The target was the antiterminator Q family protein from Serratia.

Target sequence: MKLDMYEVLSRWGVWARESSGVDYPPIAAGFKGLLPPANSGKESCNDDDGLLIDGCVARLKKYKPDEYDLVIVHHVYGVSLRKIARIRRCSDGTIRKEMQIAEGFIMGILCMLNVQFGSIFN

Starting nanobody (VHH), numbered sequentially along the chain: QVQLVESGGGLVQPGGSLRLSCAASGFTLSDYPVNWYRQVPGQGLEWVTSIFLSGLIFYADSVKGRFTVSRDNPKSTVSLQMNSLKPEDTGVYYCMASRIIGRSEYHWGQGTQVTVSS

Computed backbone of the complex, before any changes:
């Protein structure tokens, strides 16, 4: 079964939140909305895998800041793709395409590093 | 030394304006999402606004239309323009920048007091 890059980023997002000691703002849910808890049924990852993906996301930031913001806002801050599309005044389809671009960028880095997806997020 | 410093707080009458500033030293603030929070006396932190690298901006409903967040990348600062201030806006305002690399690196300022009172 091929590893889903969306799931990789989702689990990385949980990992990124767990180390903060500070709740991320509940942007999508308003003031009393809650950030998804680190253990809300979404799986995290180990530190080696988290740091690997974190490095890929850092490279995304350098070359594709719009796609970087999308990954952060959605997977770390928990804002729905629909709300992001509304704010950017574009279609839901456009946002999903931008997410696919981010995923492809990260996949390309992992392929260059010869990283087997089965060895991450077992 | 990595540091965030808020400034621009003060005493203002209802209906007045203040401009808060968040300045980073030891790192480049333009590389980070920046958040503003406020601490209301006797309550927890309340999220106010967030600004991201590409210009995505989010506001809490209680401040939408009255507050404007902006980023000045050459100066490595983020500003919060607060207009039409109300007594319920009183509190200590904090900026926070988060880093992606090394997930434990969230940088908070010391806070700046805003008091809205006649």
């Amino acid at each position: 079964m091929k590893l889903d890059m969306y799931e990789v980023l989702s689990r990385w997002g949980v990992w990124a939140r767990e180390s903060s000691g500070v709740d991320y703002p509940p942007i999508a849910a308003g003031f009393k909305g809650l950030l998804p808890p680190a253990n809300s049924g979404k799986e995290s990852c180990n530190d080696d895998d988290g740091l690997l993906i974190d490095g890929c996301v850092a490279r995304l930031k350098k070359y594709k800041p719009d796609e970087y913001d999308l990954v952060i806002v959605h997977h770390v801050y928990g804002v729905s793709l629909r709300k992001i599309a509304r704010i950017r005044r574009c279609s839901d389809g456009t946002i999903r395409k931008e997410m696919q671009i981010a995923e492809g960028f990260i996949m390309g880095i992992l392929c260059m590093l010869n990283v087997q997806f089965g060895s991450i997020f077992n | 030394q990595v540091q965030l410093v808020e400034s621009g707080g003060g005493l203002v009458q209802p209906g007045g304006s203040l401009r808060l500033s968040c300045a980073a030293s030891g790192f480049t603030l333009s590389d980070y999402p920046v958040n503003w929070y406020r601490q209301v006396p006797g309550q927890g932190l309340e999220w106010v606004t967030s600004i991201f690298l590409s210009g995505l901006i989010f506001y809490a409903d209680s401040v939408k239309g009255r507050f404007t967040v902006s980023r000045d990348n050459p100066k490595s600062t983020v500003s919060l323009q607060m207009n039409s201030l109300k007594p319920e806006d009183t509190g200590v305002y904090y900026c926070m920048a988060s880093r992606i690399i090394g997930r434990s690196e969230y940088h908070w300022g010391q806070g700046t007091q805003v008091t809205v009172s006649s």

All structures and binding outcomes described here were computed, not measured.

## Mutant 1

Substituting the nanobody's Leu53 to Ala, in CDR2, was predicted to weaken binding. Leucine had rested against target Lys61 and Tyr68, with its backbone hydrogen-bonded to Asp69. The mutant could not be placed reliably, perhaps because a methyl group cannot cover that surface. The starting design remained the baseline.

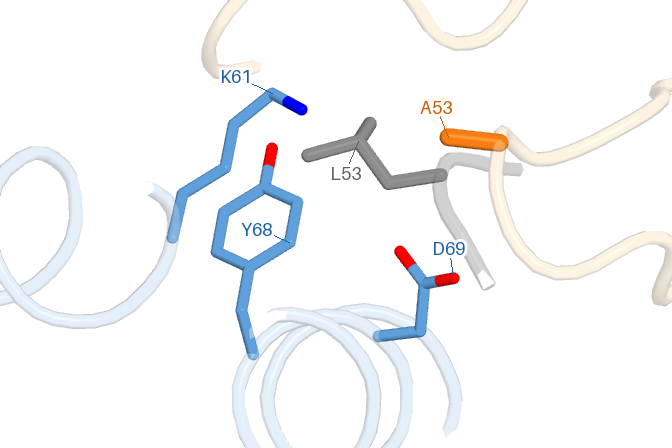
Leu53 to Ala near target Lys61, Tyr68 and Asp69, with the old side chain gray, the new one orange and target residues blue. Each close-up shows one of several predicted models, with close polar atoms joined by dashes; the description keeps to bonds found in a majority of the models.

## Mutant 2

Ser104 to Asn, in CDR3, left predicted binding about the same. Serine grazed target Ser19 and asparagine grazed Val22, suggesting a peripheral position. Nearby, binder Tyr106 shifted from target Ser20 and Tyr24 to Val22. The substitution was not kept.

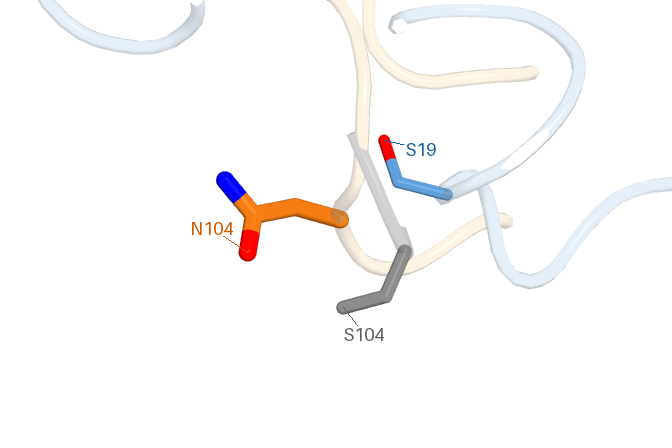
Ser104 to Asn beside target Ser19.

## Mutant 3

With Ser54 to Gly, in CDR2, the modelled interaction was essentially unchanged. The side-chain hydrogen bond to target Asp69 disappeared, but the backbone bond survived. Binder Gly55 added its own backbone bond to Asp69, possibly compensating. The baseline retained serine.

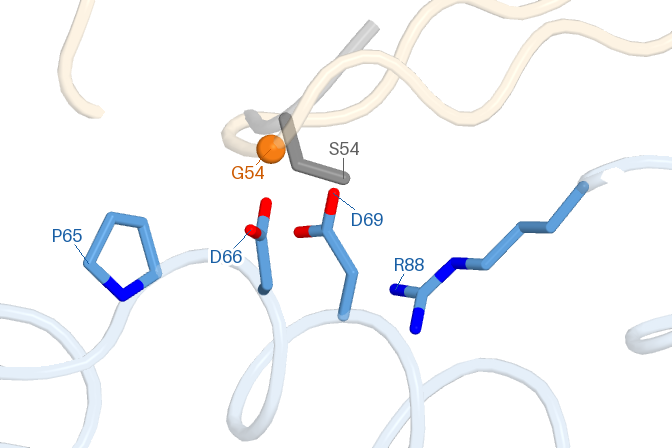
Ser54 to Gly near target Asp66 and Asp69.

## Mutant 4

The Ser54 to Tyr mutant was predicted to bind worse and was set aside. Serine had fitted closely against target Asp66 and Asp69, whereas tyrosine gave no dependable binding arrangement. Since glycine was tolerated, the ring's bulk was a likely cause.

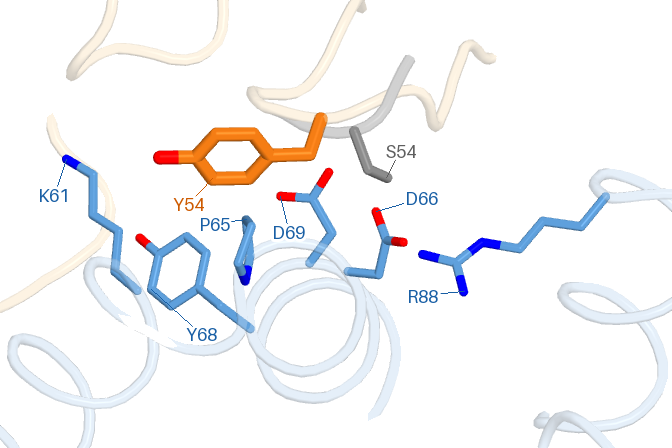
Ser54 to Tyr near target Asp66, Asp69 and Arg88.

## Mutant 5

Combining Leu53 to Asn with Arg103 to Lys, in CDR3, was predicted to weaken binding. The first put a polar amide where leucine had met target Lys61 and Tyr68. The second kept the charge but removed the guanidinium group that paired with target Asp47. No reliable complex emerged, and the two effects could not be separated.

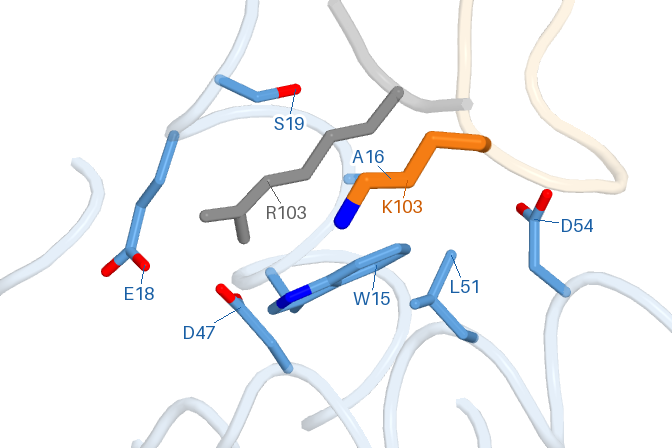
Arg103 to Lys, overlaid on the earlier design's pose, near target Trp15, Ser19 and Asp47.

## Mutant 6

Phe52 to Leu, in CDR2, made the modelled interaction far weaker. The phenyl ring had lain against target Val73 and Tyr77, and without it the nanobody's placement was uncertain. Leucine is also hydrophobic, so the ring's size or flat shape probably mattered.

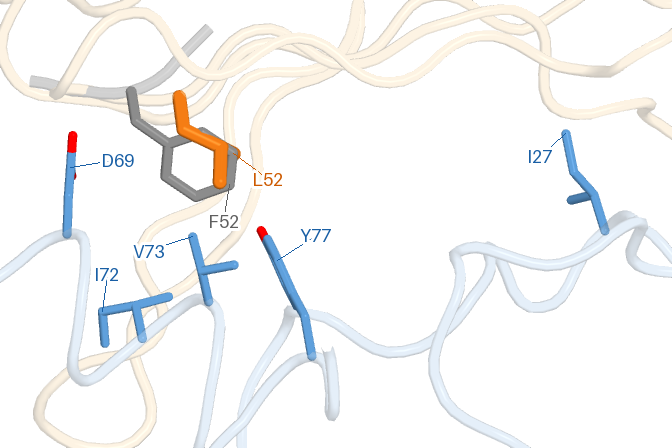
Phe52 to Leu near target Ile27, Val73 and Tyr77.

## Mutant 7

A mutant carrying Pro33 to Arg in CDR1 and Tyr106 to Ser in CDR3 was predicted to bind worse. Proline had only brushed target Tyr68 and Tyr77, while tyrosine had contacted target Ser20 and hydrogen-bonded to Tyr24. Either added bulk and charge at 33 or the missing ring at 106 could have been responsible; there was no trustworthy structure to consult.

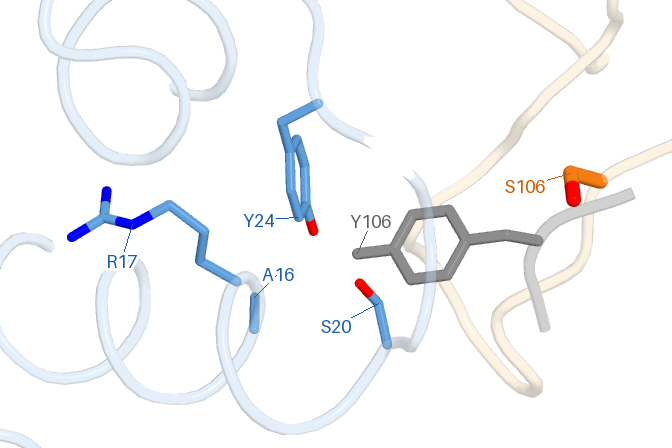
Tyr106 to Ser near target Ser20 and Tyr24.

## Mutant 8

Asp31 to Ile, in CDR1, together with Leu53 to Arg was predicted to weaken binding greatly. Asp31 had hydrogen-bonded to target Lys61 through its backbone, and arginine at 53 would bring positive charge toward that same lysine. Repulsion was plausible, but the mutant's geometry was unresolved and neither substitution was tested alone.

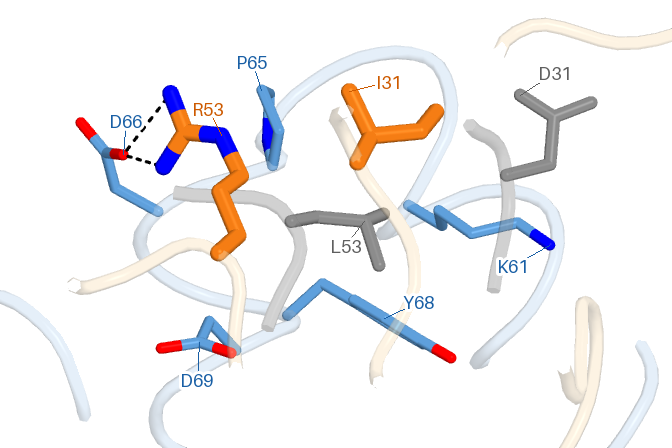
Leu53 to Arg and Asp31 to Ile near target Lys61, Tyr68 and Asp69.

## Mutant 9

Pro33 to Ala was predicted to strengthen binding and became the new baseline. Proline's faint contacts with target Tyr68 and Tyr77 gave way to no steady contact, while binder Tyr106 gained target Val22 and lost its hydrogen bond to Tyr24. These contacts did not explain the gain, though removing proline's backbone constraint may have helped.

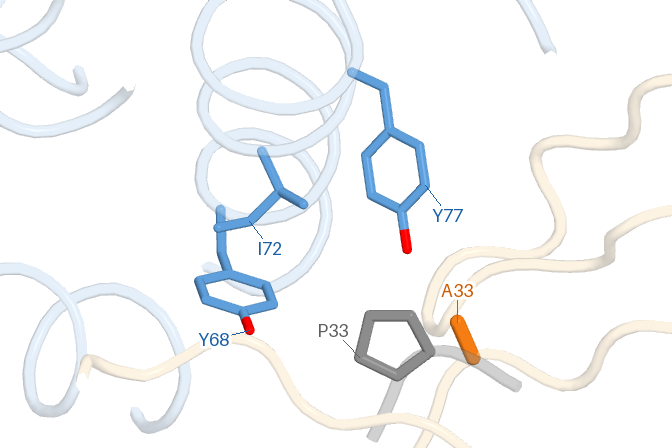
Pro33 to Ala near target Tyr68, Ile72 and Tyr77.

## Mutant 10

The modelled interaction got weaker with Leu56 to Phe, in CDR2. Leucine had nestled against target Val73, Ile87 and Arg88. Phenylalanine reached Asp69, Leu70 and Ile84 but lost Ile87, so a broader reach apparently came with a poorer fit. Leucine was retained.

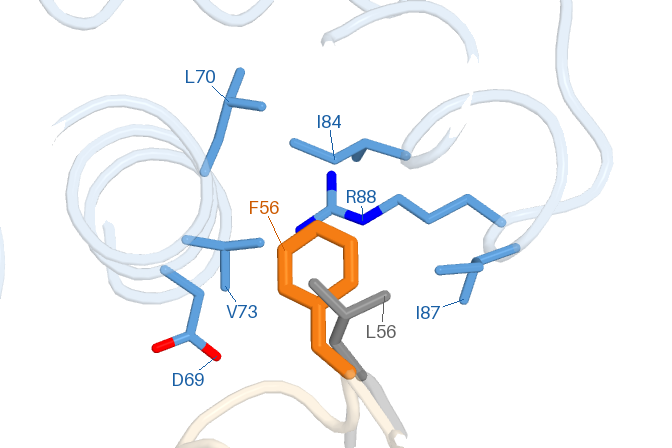
Leu56 to Phe near target Val73, Ile84, Ile87 and Arg88.

## Mutant 11

With Ser54 to Asp and, in CDR3, Ser98 to Phe, the nanobody was predicted to bind far worse. Aspartate would face the like charges of target Asp66 and Asp69, while phenylalanine added bulk where serine had skimmed target Tyr77. Either might explain why no convincing complex formed in the model.

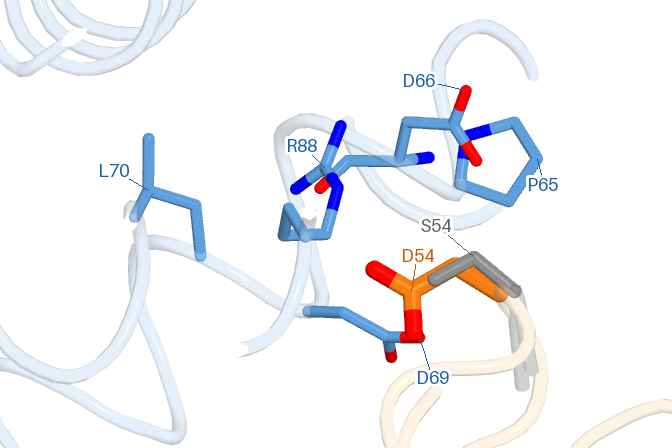
Ser54 to Asp, overlaid on the earlier design's pose, near target Asp66 and Asp69.

## Mutant 12

Ser98 to Glu made little difference to predicted binding and was not carried forward. Glutamate turned a marginal contact with target Tyr77 into a hydrogen bond. The cost of stripping water from a carboxylate may have cancelled the benefit.

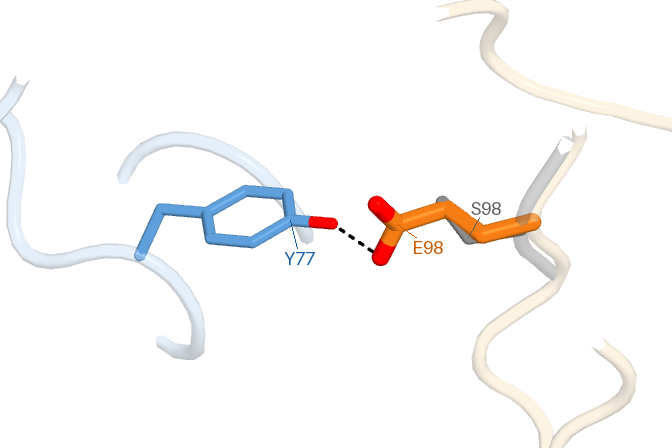
Ser98 to Glu beside target Tyr77.

## Mutant 13

Arg99 to Ile and Tyr106 to Glu, both in CDR3, made the modelled interaction stronger, and both entered the baseline. Arginine had held a positive charge close to target Lys61, whereas neutral isoleucine touched it lightly. Glutamate preserved tyrosine's contact with target Val22. Relief of repulsion was a reasonable explanation, although neither substitution could be credited individually.

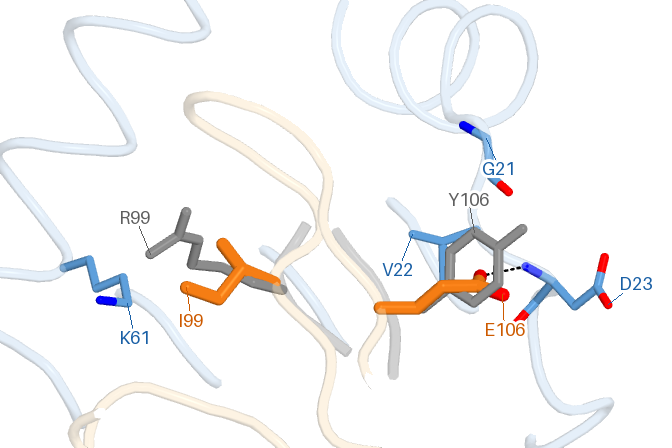
Tyr106 to Glu and Arg99 to Ile with target Val22, Asp23 and Lys61.

## Mutant 14

Phe52 to Leu, repeated on the updated baseline, was again predicted to weaken binding severely. Here the ring had contacted target Ile27, Val73 and Tyr77, and leucine once more left the complex ill defined. The substitutions adopted elsewhere had evidently not made the ring dispensable.

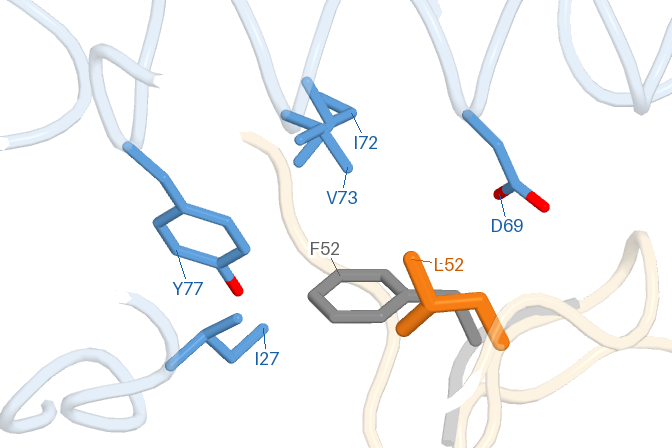
Phe52 to Leu among target Ile27, Val73 and Tyr77.

## Mutant 15

The Ile101 to Val mutant, altered in CDR3, was predicted to bind better and became the baseline. Valine kept the contacts with target Trp12, Val57, Ala58 and Tyr68 but no longer pressed against charged Asp54. The smaller side chain may have let the nanobody seat better, since CDR2 also gained contacts: Leu53 with target Pro65, Leu56 with Ile84, and Ser54 with Arg88 through a hydrogen bond.

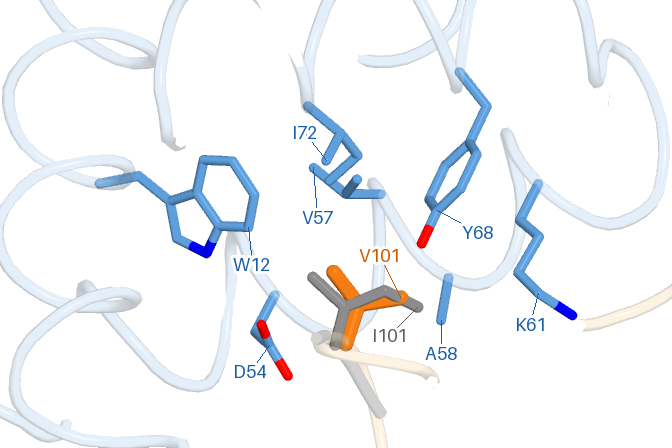
Ile101 to Val near target Trp12, Asp54, Val57, Ala58 and Tyr68.

## Mutant 16

Pairing Asn35 to Leu, in CDR1, with Phe52 to Tyr was predicted to weaken binding. Binder position 35 exchanged a glancing contact with target Pro25 for a firmer one with Pro26. Tyrosine kept target Val73 but traded Ile27 and Tyr77 for Asp69. Its hydroxyl may have suited the hydrophobic patch poorly, though the leucine could also have contributed.

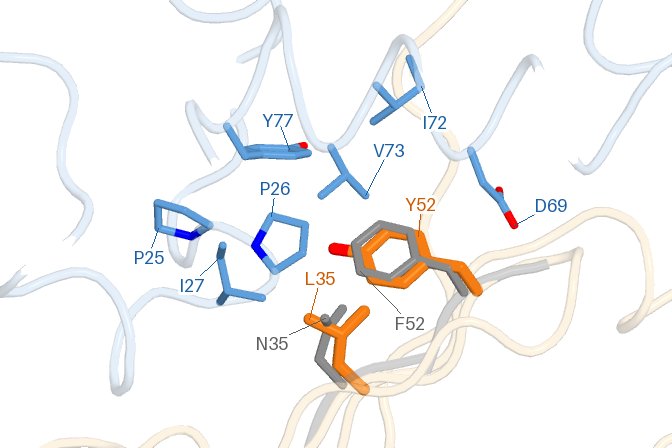
Phe52 to Tyr and Asn35 to Leu near target Pro26, Ile27, Asp69, Val73 and Tyr77.

## Mutant 17

The modelled interaction became far weaker with Phe52 to Ala and Ile100 to Val. In CDR3, Ile100 had sat among target Val22, Tyr24, Ile72 and Val76. Both substitutions removed hydrophobic surface, and no reliable placement was found. Earlier results cast suspicion on losing the ring, but valine's own effect remained unknown.

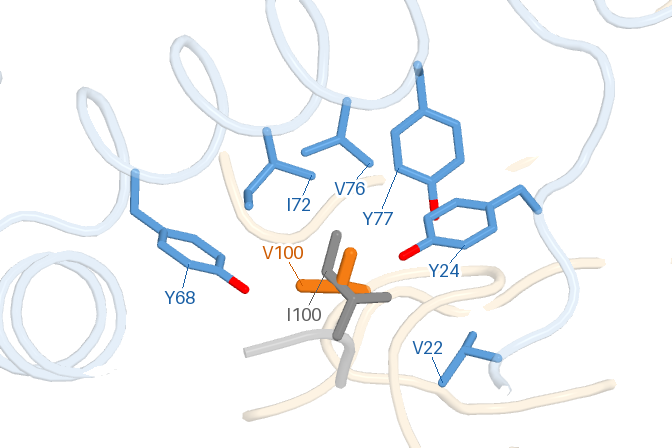
Ile100 to Val, overlaid on the earlier design's pose, near target Val22, Tyr24, Ile72 and Val76.

## Mutant 18

With Phe52 to Ile, the nanobody was predicted to bind far worse. Like leucine, isoleucine gave no well-defined complex, suggesting that a branched aliphatic chain could not replace a flat ring against target Ile27, Val73 and Tyr77.

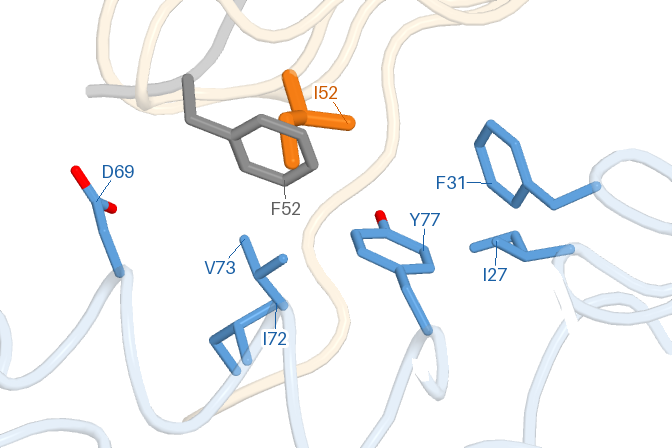
Phe52 to Ile near target Ile27, Val73 and Tyr77.

## The resulting design

Mutant 15 was the best design overall, carrying Pro33 to Ala, Arg99 to Ile, Ile101 to Val and Tyr106 to Glu. It was predicted to bind far better than the starting nanobody, with moderate confidence in the modelled interface.

Final sequence: QVQLVESGGGLVQPGGSLRLSCAASGFTLSDYAVNWYRQVPGQGLEWVTSIFLSGLIFYADSVKGRFTVSRDNPKSTVSLQMNSLKPEDTGVYYCMASIIVGRSEEHWGQGTQVTVSS

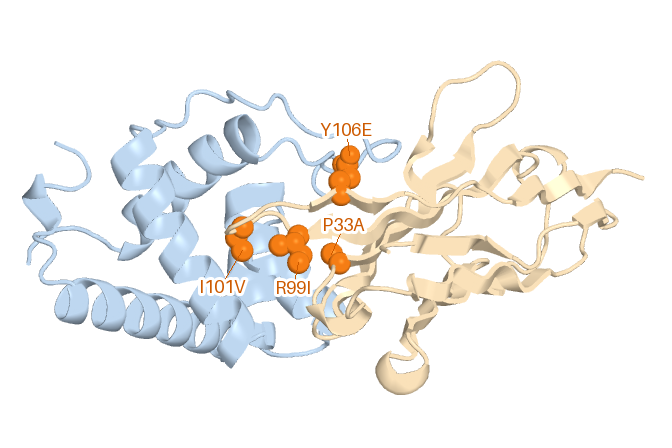
The final complex, with the target pale blue, the binder pale orange and side chains that differ from the start as orange spheres.

The predictions favored a largely hydrophobic CDR2: phenylalanine at 52 against target Ile27, Val73 and Tyr77, leucine at 53 against Lys61 and Tyr68, and leucine at 56 against Val73 and Ile87. Binder position 54 was best kept small and neutral, with its backbone bonded to target Asp69. Binder Trp47 and Phe58 also contacted the target around Ile27, but were never varied.

In CDR3, the favored design placed Ile100 against target Ile72 and Val76, and a compact Val101 by target Trp12 and Val57. It also had neutral Ile99 beside target Lys61, a gain seen only together with binder Glu106. In CDR1, alanine was preferred to proline at 33.

The predictions argued most strongly against aliphatic replacements at binder position 52, and also against alanine at 53 and aromatic bulk at 54 or 56. More tentatively, since the evidence came from paired substitutions, they discouraged positive charge near target Lys61 and negative charge near target Asp66 and Asp69.